Scientist: A tryptophan sits among the strands of this site, on a PH domain-like protein from Neocallimastigaceae. Our binder is a nanobody, numbered sequentially along its chain.

The target is: MDTAQKHAINLSVLKRYDNSITTIIESSSHVVVYSFEPSLQTWKKKGIEGTMFIFRRTKEPTTGFLVMNRLTPDNLIVYITSNMEIEISGDFVIYKTADDDVNGLWIYEAKDRERVGALLQEYALKI

The starting nanobody is: DVQLVESGGGLVQPGGSLRLSCAASESIDSGTLDAWYRQGPGEQRELVAVIFSRIIKFYADSVKGRFTISRDNAKNMVYLLMSNLRPEDTAVYYCNRQINGPWGQGTQVTVSS

Colleague: That tryptophan is target W43, which joins F36, I94 and V102 in a hydrophobic patch. The binder's CDR2 covers it and runs alongside the strand bearing target E87. All structures and effects on binding here come from a prediction model, not from laboratory measurement.

Scientist: What happens with binder changes L33->F + F52->Y + I56->N?

Colleague: That design is inferior by the score. Originally, L33 in CDR1 touches target F36, while in CDR2, F52 covers the hydrophobic patch and I56 lies against target E85, I86, E87, I94 and V102. Now the model cannot place the binder reliably. Adding polar groups at 52 and 56 may be costly, but the changes cannot be separated.

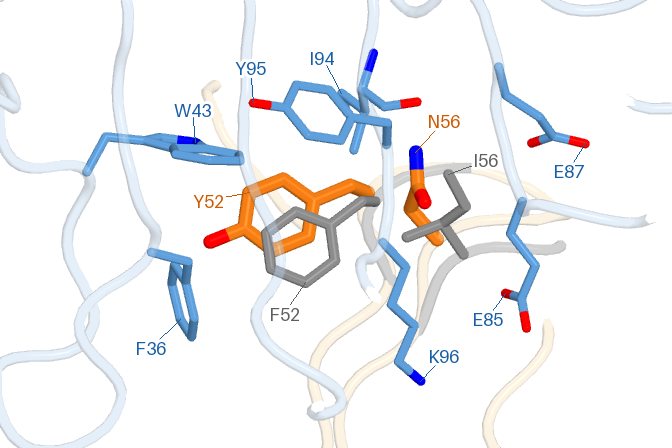
I56->N and F52->Y are overlaid on the earlier pose near target F36, W43, E87 and I94, with old side chains gray, new ones orange and target residues blue. In every panel, a dashed line is a polar contact in that particular model; the discussion ignores those that don't recur across predictions.

Scientist: And S53->L, in CDR2?

Colleague: It is predicted to be harmless, with no gain. The serine's hydrogen bond to target E87 gives way to leucine resting against E87 and S89, and the backbone of binder I56 gains a bond to E87. These may offset each other. The starting design remains the incumbent, our best so far.

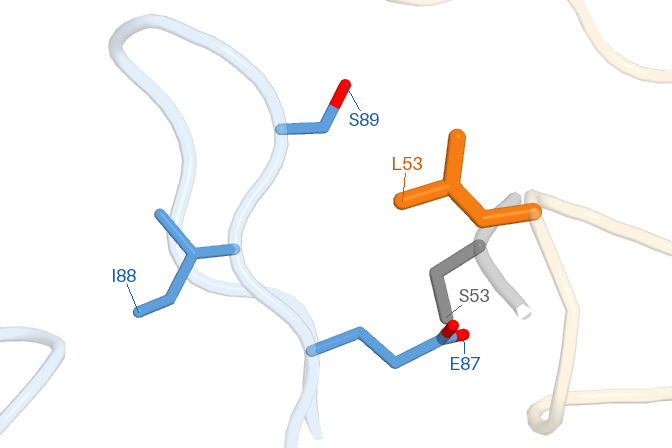
S53->L is shown beside target E87, I88 and S89.

Scientist: How about V50->W + F52->M?

Colleague: Computed binding goes down. Both original CDR2 residues touch target F36, and the new design has no dependable placement. Tryptophan might crowd the space valine fills, or flexible methionine might be a poor substitute for a flat ring.

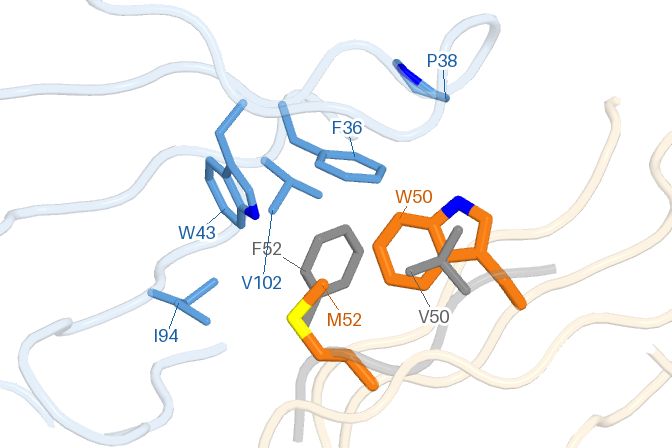
V50->W and F52->M appear with target F36, P38, W43, I94 and V102.

Scientist: What does V50->I do?

Colleague: The score is essentially level. Isoleucine keeps valine's contact with target F36, although binder L33 loses its own. There seems to be room for an extra carbon but no reward for it, so valine stays.

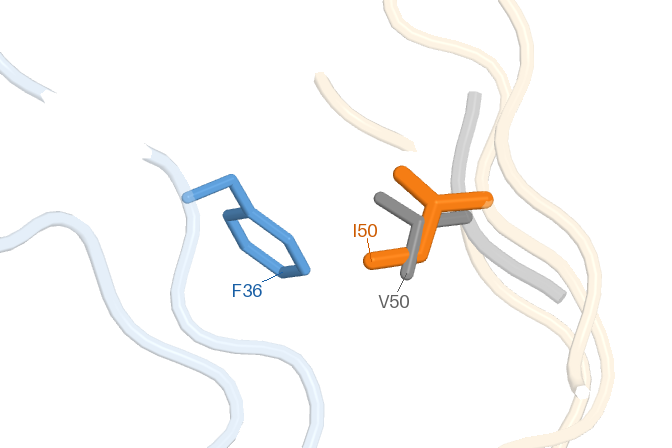
V50->I is drawn next to target F36.

Scientist: And I56->F?

Colleague: The modelled interface deteriorates. Isoleucine nestles between the target's E85–E87 stretch and I94 and V102, whereas with phenylalanine no convincing arrangement emerges. Both are hydrophobic, so this spot probably selects for shape as well.

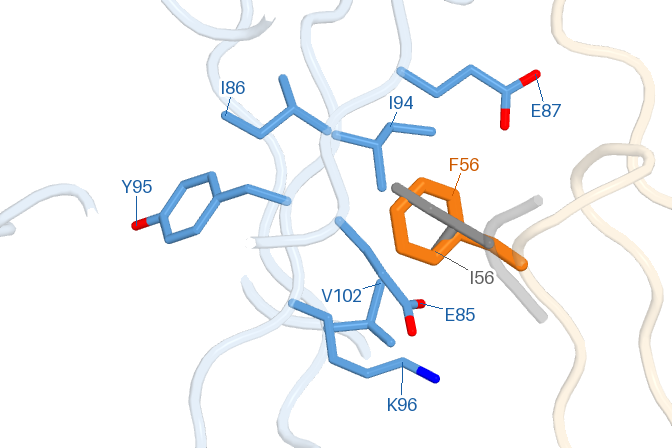
I56->F is shown among target E85, I86, E87, I94 and V102.

Scientist: What about S53->G?

Colleague: Computed binding goes up, and this becomes the incumbent. Glycine gives up serine's hydrogen bond to target E87 and only grazes E87 and S89. The I56 backbone gains a bond to E87, but it also does with leucine at 53, so that is not a full explanation. Glycine may let the loop turn more comfortably.

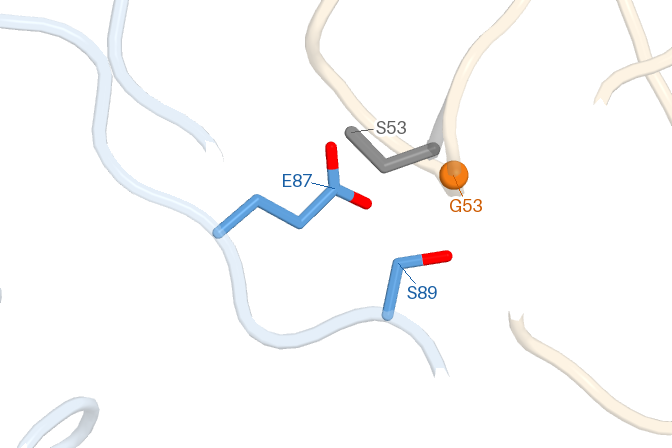
S53->G appears alongside target E87 and S89.

Scientist: On that background, I56->T?

Colleague: It is predicted to be very harmful. The incumbent's isoleucine contacts target E85 through E87, I94, Y95 and V102, and with threonine the binder's position becomes uncertain. Threonine keeps the branching but is shorter and carries a hydroxyl, so it probably underfills a spot that favors hydrocarbon.

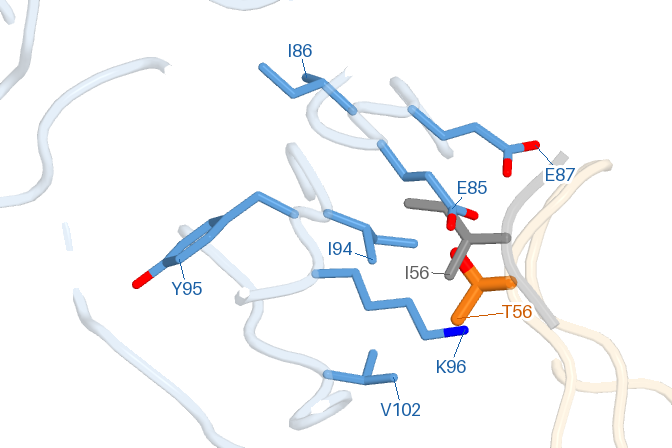
I56->T is drawn with target E85, I86, E87, I94, Y95 and V102.

Scientist: Over in CDR1, what about G31->H?

Colleague: Computed binding holds about steady. Glycine's backbone hydrogen bond to target S89 disappears, and histidine merely brushes that residue. The bond seems dispensable in this design, but with nothing gained, glycine stays.

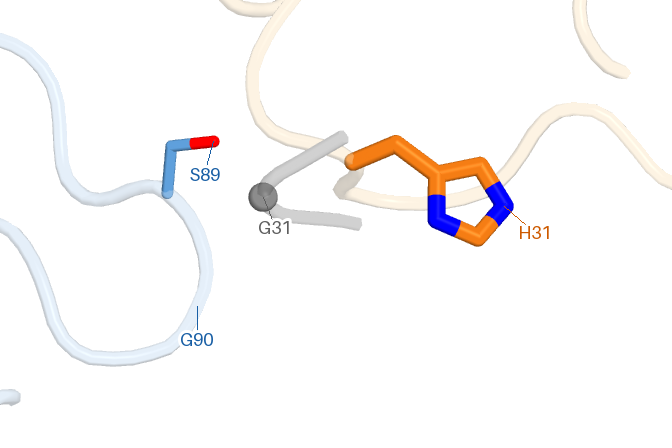
G31->H is shown near target S89 and G90.

Scientist: How does I55->S + F58->W fare, both in CDR2?

Colleague: The modelled interface improves, and both changes enter the incumbent. Serine keeps the backbone bond to target E87 and replaces isoleucine's nonpolar contact with a further hydrogen bond, a natural match for glutamate. Tryptophan retains phenylalanine's contact with target P38 but loses F36, while binder I56 trades target Y95 for K96. The serine offers the easier explanation, though neither change appears alone.

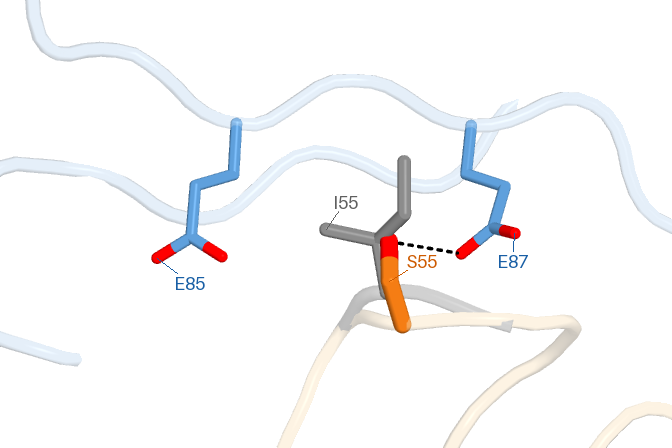
I55->S is pictured with target E85 and E87.

Scientist: And I99->L, in CDR3?

Colleague: The prediction is neutral. Leucine touches target Q41 as isoleucine does and also reaches F36, as binder W58 now does too. The extra contact brings no evident benefit, so the incumbent keeps isoleucine.

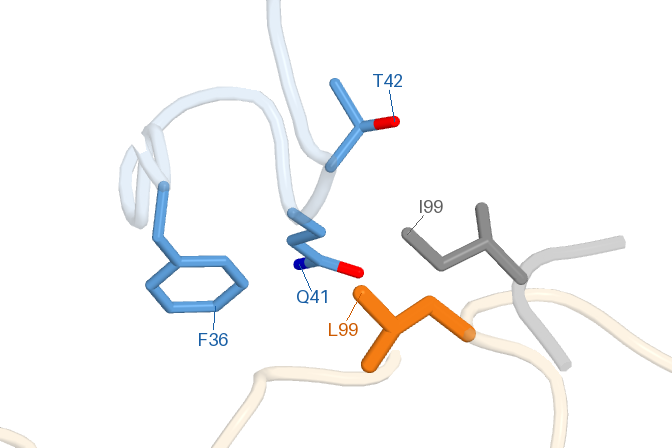
I99->L appears beside target F36, Q41 and T42.

Scientist: What comes of F52->N + S55->A?

Colleague: Computed binding goes down sharply. The changes remove the ring covering target F36, W43, I94 and V102 and the hydroxyl that bonds to E87, and the model finds no trustworthy pose. A small polar amide on that greasy patch is the likelier problem, since earlier designs manage without a hydroxyl at 55.

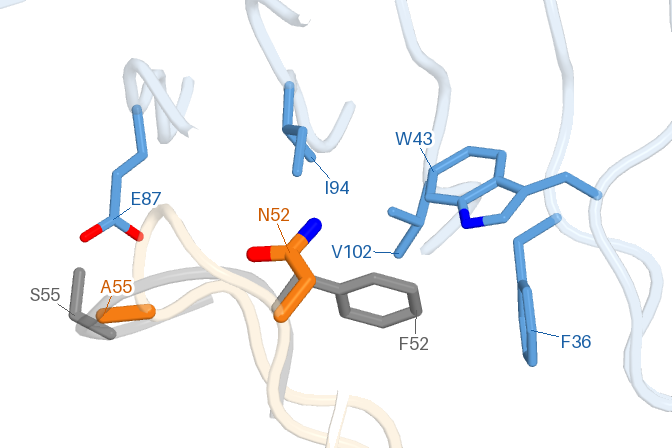
F52->N and S55->A are superimposed on the earlier pose, with target F36, W43, E87, I94 and V102.

Scientist: What about L33->W + R54->N + K57->A?

Colleague: This design is superior by the score and takes over as incumbent. Where leucine touches target F36, tryptophan spans F36 and Q41. Nearby in CDR1, S30 gains a hydrogen bond to the backbone of target S89, and the G31 backbone gains one to W43, so the larger ring may help seat the loop. Positions 54 and 57 keep their backbone bonds to target E87 and K96. Binder L47 loses contact with Q41, and I56 with K96. This design alone cannot apportion the credit.

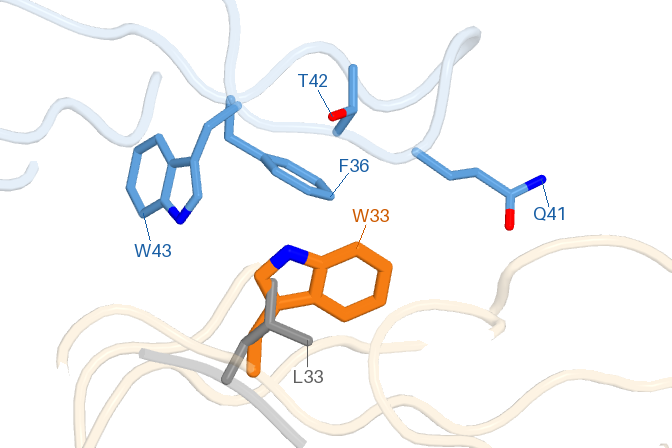
L33->W is shown against target F36, Q41, T42 and W43.

Scientist: Then F52->A + W58->R?

Colleague: It is far inferior by the score. F52 covers the hydrophobic patch and W58 leans on target P38, and without them the binder has no well-defined position. Alanine probably leaves a cavity, while arginine puts a charge where a ring meets proline. Either could contribute.

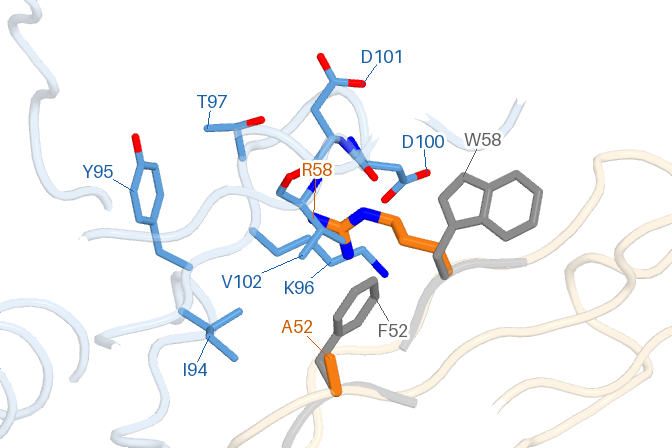
F52->A and W58->R are laid onto the earlier pose near target I94, K96, D100 and V102.

Scientist: And G31->D + F52->Y + G53->T?

Colleague: The modelled interface deteriorates badly, and the binder docks differently. Tyrosine lies against target R70, L71, T72 and P73 instead of phenylalanine's patch. Threonine bonds to the R70 backbone and touches L71, far from glycine's light contact with E87 and S89. Aspartate lacks G31's bonds to W43 and S89 and sits near target E49, a like charge. These contacts describe the new pose without revealing which change displaces the old one.

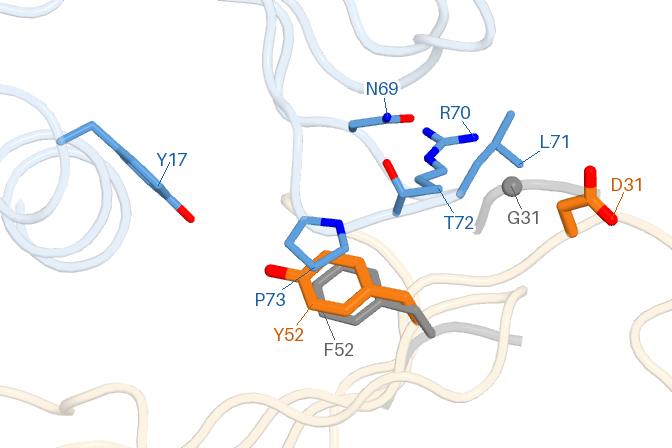
F52->Y and G31->D are shown with the old binder laid onto the new pose, near target R70, L71, T72 and P73.

Scientist: What does N54->R do by itself?

Colleague: It is predicted to be harmless but no help, so asparagine stays. Either residue bonds to target E87 through the backbone, and arginine forms no salt bridge. That suggests R54->N contributes little to the earlier gain.

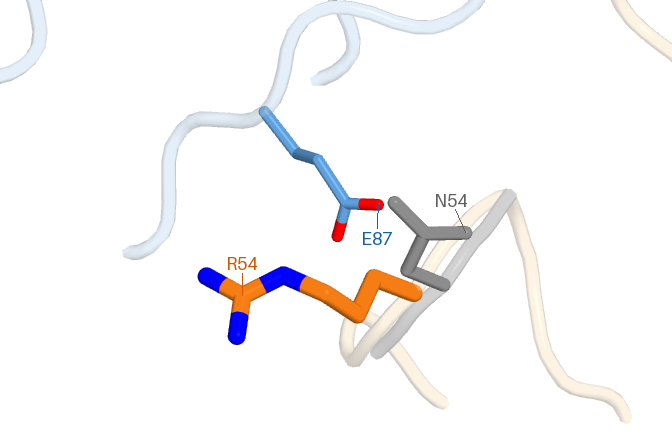
N54->R is drawn beside target E87.

Scientist: How about W33->L + I99->Y?

Colleague: The pair is predicted to be harmful. Leucine gives up tryptophan's contacts with target F36 and Q41 and only skims W43. Binder S30 loses its bonds to the S89 and D91 backbones, and G31 its bond to W43. Tyrosine touches Q41 just as isoleucine does, so the lost contacts cluster in CDR1.

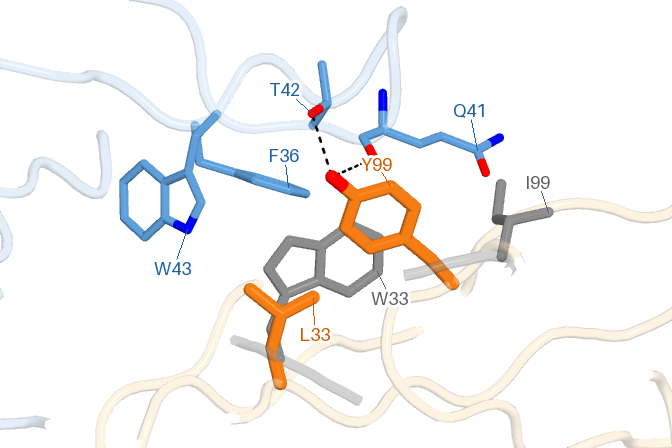
W33->L and I99->Y appear with target F36, Q41, T42 and W43.

Scientist: And W33->L alone?

Colleague: Computed binding goes down here too. The same CDR1 contacts vanish, and new ones, from binder L47 to target Q41 and W58 to F36, do not compensate. This isolates W33 as a contributor, probably through both its own packing and its support of the neighboring hydrogen bonds.

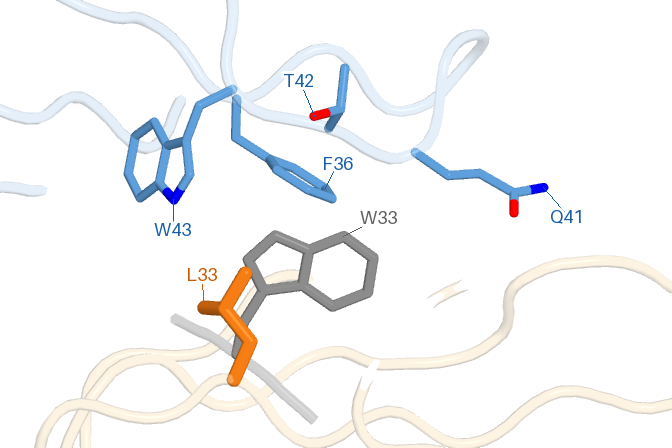
W33->L is shown on its own near target F36, Q41, T42 and W43.

Scientist: Which design is best overall?

Colleague: The one carrying L33->W + S53->G + R54->N + I55->S + K57->A + F58->W. It is far superior to the start by the score, though confidence in its predicted interface is only moderate.

Its sequence is: DVQLVESGGGLVQPGGSLRLSCAASESIDSGTWDAWYRQGPGEQRELVAVIFGNSIAWYADSVKGRFTISRDNAKNMVYLLMSNLRPEDTAVYYCNRQINGPWGQGTQVTVSS

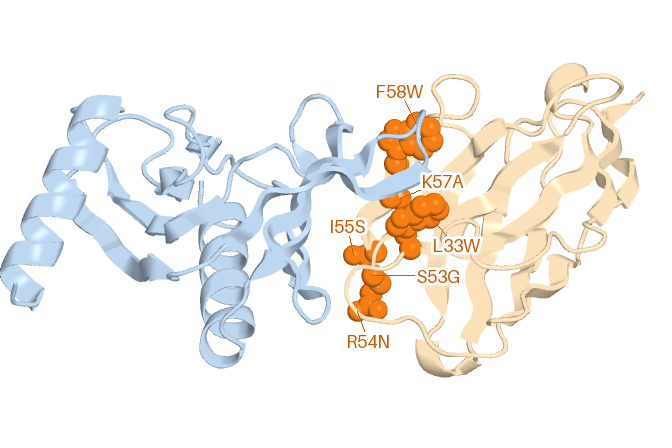
The final complex has the target in pale blue and the binder in pale orange, with orange spheres for side chains that differ from the start.

Scientist: So what does this target want from a binder?

Colleague: The predictions favor a hydrophobic core: phenylalanine at binder position 52 over target F36, W43, I94 and V102, isoleucine at 56 beside it, and tryptophan at 33 across F36 and Q41. Around that, they favor glycine at 53 and backbone hydrogen bonds from CDR2 to target E87 and K96. Serine at 55 and tryptophan at 58 are favored as a pair. Positions 50 and 99 accept similar aliphatic side chains, and 54 takes asparagine or arginine. In the framework, Y37 bonds to target Q41 and K64 forms a salt bridge with D100, though neither is varied.

The predictions argue against an aromatic or small polar residue at 56, and against shrinking W33 to leucine. Replacing F52 also looks risky: every design that does so is inferior by the score, although each carries other changes too.